Designing a minibinder against an actinomycete ester cyclase

The target is an ester cyclase from Actinomycetes, possibly a single domain of the protein: MTARRIAESPLDLAGRLVRDQFAVIETGDLAGATATVTPDFVNHRSVHEPLSARDRGPDALRETATWLRRAFSDIRFEIHELEVVEDRAVAWVTMHGRHTGPHVVHDSPDGAVTEVFPPTGRAFAARQVHWFRIADGAIAEHDAVRDDLGLARQVGWLPPRPTYVVRMLAARRRERRLARSG

The starting design is a helical minibinder of 74 residues: MRELSPEDRERLREMIEFARRLRRSGGDRADTPEFREFFRELIRAFAREVFGDDVSEEEIDDRADFYLRRFFGR

The predicted pose of the binder on its target:
Amino acid sequence: MTARRIAESPLDLAGRLVRDQFAVIETGDLAGATATVTPDFVNHRSVHEPLSARDRGPDALRETATWLRRAFSDIRFEIHELEVVEDRAVAWVTMHGRHTGPHVVHDSPDGAVTEVFPPTGRAFAARQVHWFRIADGAIAEHDAVRDDLGLARQVGWLPPRPTYVVRMLAARRRERRLARSG
Amino acid sequence: MRELSPEDRERLREMIEFARRLRRSGGDRADTPEFREFFRELIRAFAREVFGDDVSEEEIDDRADFYLRRFFGR
Repeated sequence: MTARRIAESPLDLAGRLVRDQFAVIETGDLAGATATVTPDFVNHRSVHEPLSARDRGPDALRETATWLRRAFSDIRFEIHELEVVEDRAVAWVTMHGRHTGPHVVHDSPDGAVTEVFPPTGRAFAARQVHWFRIADGAIAEHDAVRDDLGLARQVGWLPPRPTYVVRMLAARRRERRLARSG
Repeated sequence: MRELSPEDRERLREMIEFARRLRRSGGDRADTPEFREFFRELIRAFAREVFGDDVSEEEIDDRADFYLRRFFGR
């Protein structure tokens, strides 16, 4: 019995693109970004990330993945539901990881380092809802609502212990020096 | 204070500013026993890092009490 060629349905396409986009982050195989997002891709949730992650296109996804993977290991996105209407997809997920490296916050318009959370070694599982717009067979736009407070509590950023605050400020000074050095 | 390098004085200033931001976010409860204990332990952790084995726990406690009084203006 020869299988017939079947065009990829909108749901199958969205499912593949969403999994592929998460896989760039999960695995660090950054080559996948070019095929997964459009050349003009926009991520609306990059405002706390390095300035380079706020650019358009596949380089933005690569920078987000690199930034996340510096802070967290064992990253996995567990998709609970995916809904597709026309050219838009919404994914209800749990992001899993372990806080094994520095998480460097760039909460400023010029991308300067504003806070640093040194590794705590703790695991997390945080609920997120991701919104995507698909165009030309790739992801053109991304937004999300994330349980960032839940993540922060699970990894031990909140409530901040005094000794951890000393570590945070020392790490911030180090990261700021690295950002200024050539 | 004569033991603090210029760099360590700047670190202390940053820690005090962190504590001030946390205090402001606490509203009417910013001057609570819990916050005072947090601030005391923050100064103790800093002193241990900067001075290490050069000071006793008693001297560290005295320094924490000194900065606690200055911070709350009492």

The site consists of the target's helical residues P162, T163, V165, V166, M168, L169, R172 and R173, loop residues P160 and R161, and strand residue E115. The binder's first helix brings M15 and F18 against target L169 and V165, and forms salt bridges from E7, E10 and E14 to target R173 and from R21 to target E115. Its second helix rests F38, E41, L42 and A45 around target P162, T163 and V165.

Nothing here is measured in a lab: all structures and outcomes are computer predictions. Substitutions are always in the binder, and each variant is compared with the incumbent, the best design so far.

What happens with L42F/E49Q? Both sit in the second helix, where L42 lies against target P162 and V165 and E49 only grazes target V166.

Result: The variant underperforms in silico, and no reliable placement on the target emerges. Phenylalanine may be too bulky for the leucine's space, but the loss of charge at position 49 could also contribute.

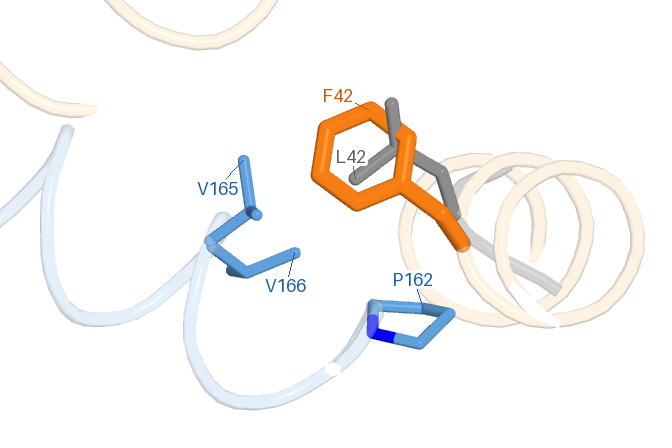
L42F overlaid on the earlier design's pose near target P162, V165 and V166, with the old side chain gray, the new one orange and target residues blue. These views use one predicted model apiece and draw its polar contacts as dashes; the text goes by what most predictions agree on, which may be fewer bonds.

How does L42P/A45S fare? It replaces the same leucine along with A45, which sits against target T163 one turn further on.

Result: The calculation disfavors the pair and leaves the binding arrangement uncertain. Proline lacks the backbone NH that a helix needs, making it the likelier culprit, although the more polar serine is not tested separately.

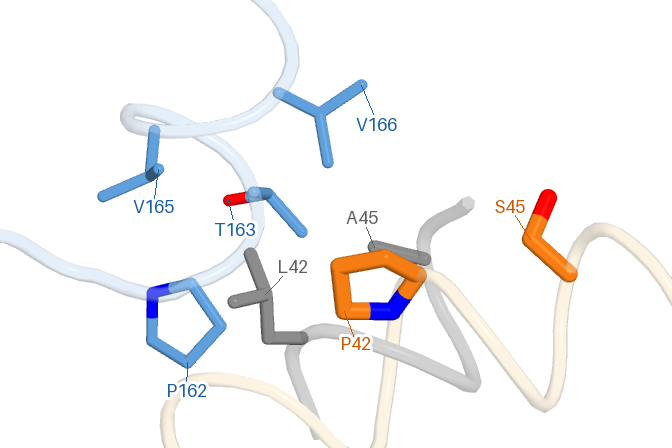
L42P/A45S superimposed on the earlier design's pose, with target P162, T163, V165 and V166.

What about R11K, in the first helix? R11 lies against target R173, bringing like charges close together.

Result: Lysine underperforms in silico, with no dependable model of the complex. The charge is unchanged, so the difference may lie in arginine's flat guanidinium group, which can stack on another arginine as lysine's amine cannot.

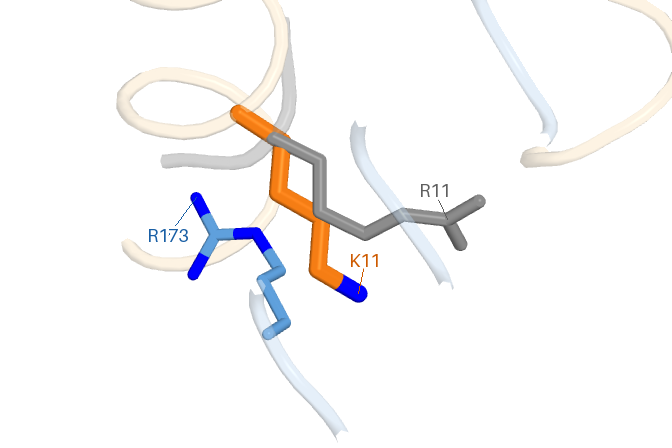
R11K beside target R173.

What does L22Y do? L22, late in the first helix, has no consistent contact with the target.

Result: The calculation favors this variant, and it becomes the incumbent. Y22 reaches target P160. Aromatic rings pair well with proline rings, so the longer side chain probably extends the interface onto this loop.

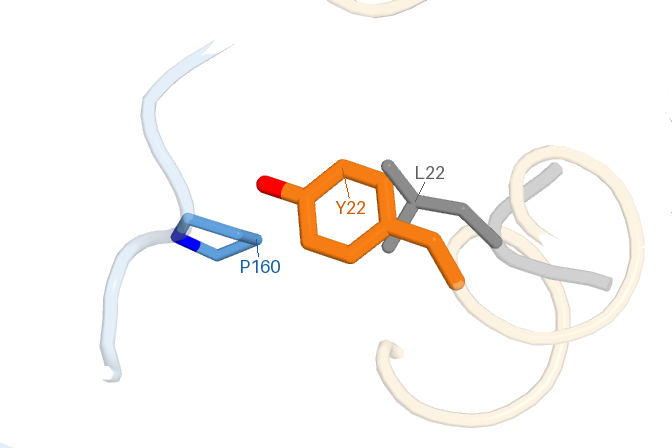
L22Y with target P160.

How does the design respond to E10W? In the incumbent, this first-helix glutamate only brushes target R173.

Result: The variant underperforms by a wide margin in silico and cannot be placed reliably. So light a contact hardly explains the drop, though losing an acid near the target's arginines could matter, as could the added bulk.

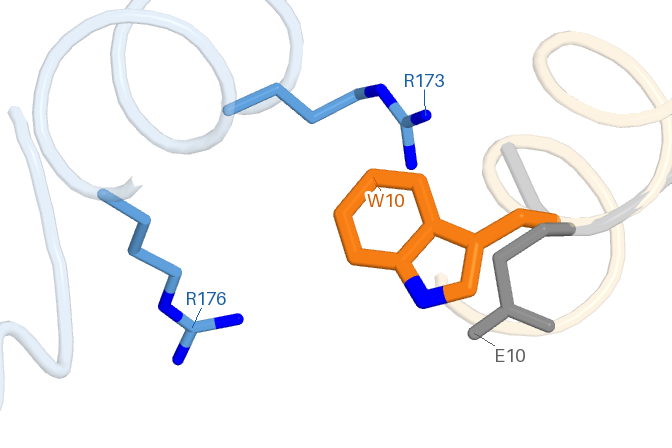
E10W overlaid on the earlier design's pose, with target R173 and R176.

What follows from F38W? F38, in the second helix, rests against target P160 and P162.

Result: Tryptophan is strongly favored by the calculation and joins Y22 in the new incumbent. W38 keeps the contact with P162 and hydrogen-bonds to the backbone of P160. Its indole offers both a broad face and an NH donor, a combination that plausibly suits this proline-rich stretch.

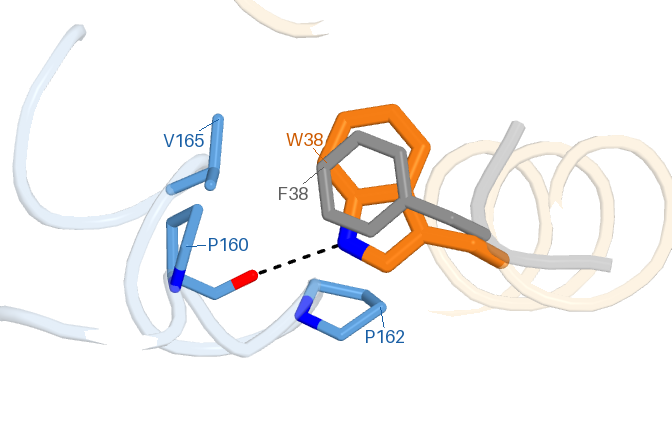
F38W among target P160, P162 and V165.

Where does L42F/A45W lead? In the second helix, L42 still touches target P162 and V165, and A45 touches target T163.

Result: The calculation heavily disfavors the pair, and the position of the binder becomes uncertain. Two enlarged side chains probably crowd the place where the helices meet. Both variants containing L42F lose ground, but neither isolates its effect.

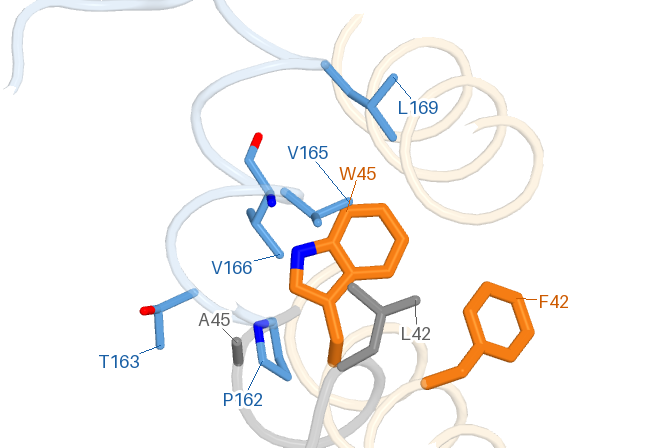
L42F/A45W superimposed on the earlier design's pose, with target P162, T163, V165, V166 and L169.

What is the effect of A47L/F66Y? Neither A47, in the second helix, nor F66, in the third, is in regular contact with the target.

Result: This variant outperforms the incumbent in silico, and both substitutions are carried forward. The new residues also stay off the target, so contacts do not explain the gain. A change in the binder's own packing is possible, and neither substitution can be credited individually.

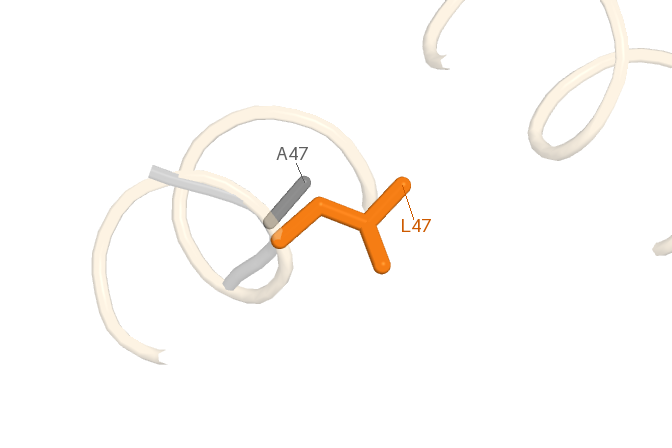
A47L, with no target residue near enough to be drawn.

What comes of E7D? E7, near the start of the first helix, now makes only glancing contact with target R173.

Result: The calculation finds little difference, so the incumbent stays. D7 does form a salt bridge with R173, but an exposed ion pair at the edge of an interface may add little, since water competes for both charges.

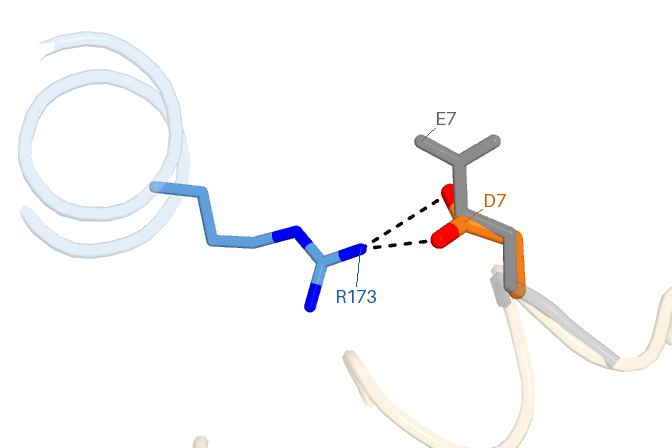
E7D next to target R173.

And V55I? V55 belongs to a binder loop and makes no lasting contact with the target.

Result: The variant is about level with the incumbent in silico and is not kept. I55 makes no lasting contact either, consistent with a conservative change outside the interface.

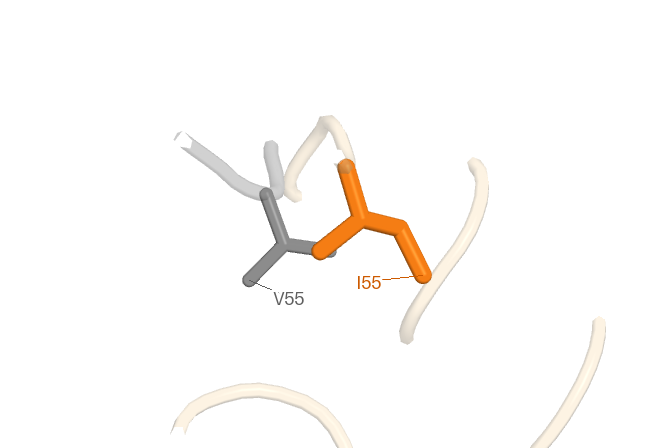
V55I, with no target residue within drawing range.

How does D28P/E41D compare? D28 is a loop residue clear of the target, while E41, in the second helix, leans on target P162.

Result: The pair is disfavored by the calculation. P28 stays clear and D41 still touches P162, so the contacts give no obvious cause. Aspartate is shorter and less suited to helices than glutamate, and proline restricts a loop; either could be responsible.

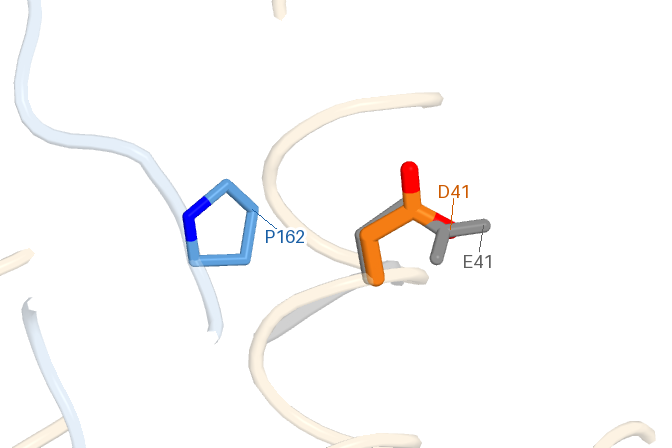
E41D beside target P162.

What does W38Y bring? In the second helix, W38 covers target P162 and hydrogen-bonds to the backbone of target P160.

Result: Tyrosine falls far behind the incumbent in silico. Y38 still hydrogen-bonds to the P160 backbone and touches target P160, R161 and P162. Elsewhere, binder F18 trades target P160 for E115, and binder Y22 reaches target L158, while the salt bridges from binder E14 to target R173 and from binder R21 to target E115 disappear. The hydrogen bond alone is evidently not enough. Tryptophan's shape may seat the whole binder better than either smaller ring does.

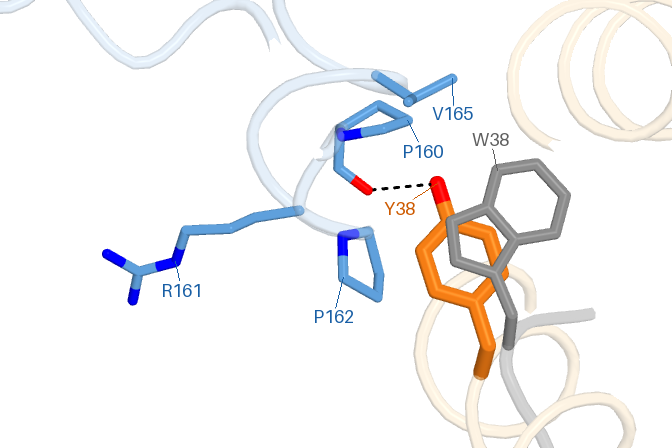
W38Y among target P160, R161, P162 and V165.

What happens with E10R? It reverses the charge of the first-helix glutamate that skims target R173.

Result: The variant underperforms in silico, and R10 makes no stable target contact. Both arginine and tryptophan do worse here, which suggests that the acid helps, perhaps through longer-range attraction to the target's arginines.

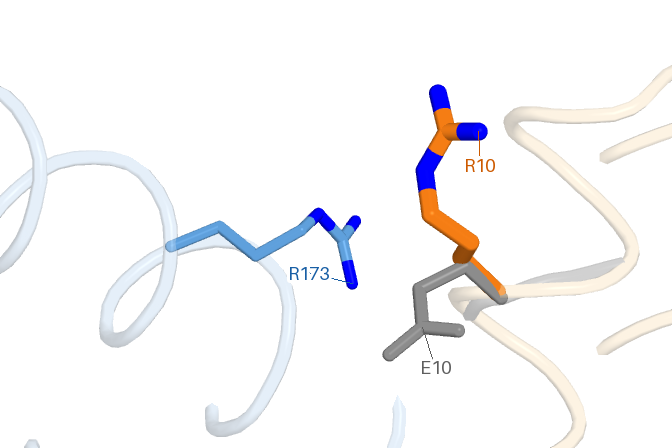
E10R with target R173.

How does A45R fare? The small methyl group of A45, in the second helix, sits against target T163.

Result: The calculation disfavors arginine, even though R45 hydrogen-bonds to T163. That bond may not repay the cost of fitting a long, charged side chain where alanine sat.

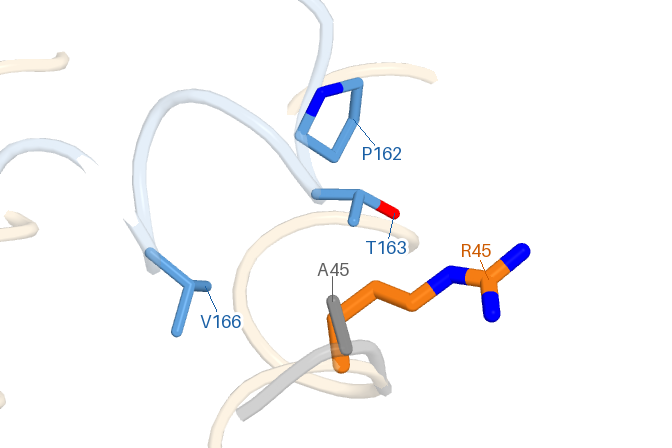
A45R near target P162, T163 and V166.

What about E7D/I16V? Both are in the first helix, where E7 grazes target R173 and I16 has no regular target contact.

Result: The outcome in silico is essentially unchanged, and the incumbent remains. D7 again pairs with R173, and V16 stays off the target. Since E7D alone is also neutral, I16V appears to matter little.

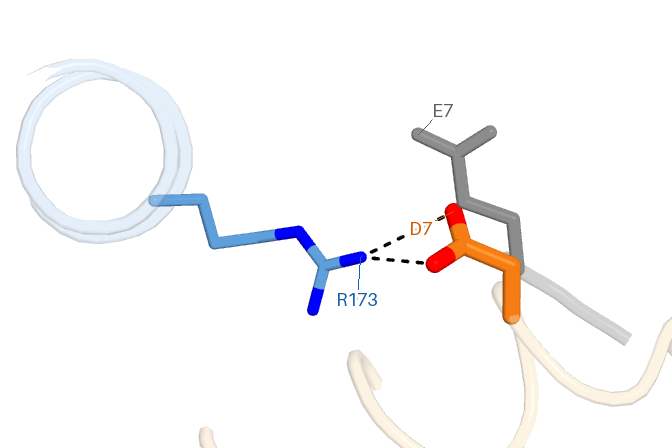
E7D beside target R173.

The best design overall carries L22Y/F38W/A47L/F66Y. It far outperforms the starting design in silico, and its interface is predicted with confidence: MRELSPEDRERLREMIEFARRYRRSGGDRADTPEFREWFRELIRAFLREVFGDDVSEEEIDDRADYYLRRFFGR

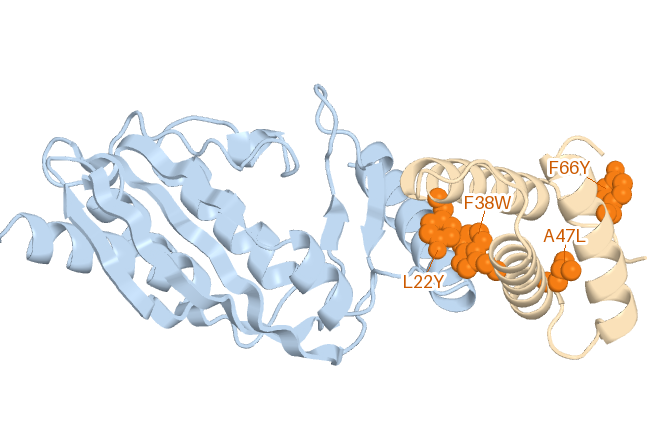
The whole final complex, with the target pale blue, the binder pale orange and side chains that differ from the start shown as orange spheres.

The predictions favor a binder that meets the target's P160 and P162 with aromatic rings: tryptophan at position 38, rather than phenylalanine or tyrosine, and tyrosine at 22. Next to these, binder F18 covers target P160, V165 and M168, and binder M15 covers target L169. The second helix appears to do best with glutamate at 41, leucine at 42 and a small alanine at 45, although only position 45 is tested alone. Away from the interface, L47 and Y66 are favored as a pair.

Around target R173, the predictions prefer glutamate at binder position 10 and arginine at 11, and accept either acid at 7. The salt bridges from binder E14 to target R173 and from binder R21 to target E115 are present in the best model, though never tested directly. The calculations argue against bulk at 45, probably against proline or phenylalanine at 42, and against assuming that an extra hydrogen bond or salt bridge will improve predicted binding.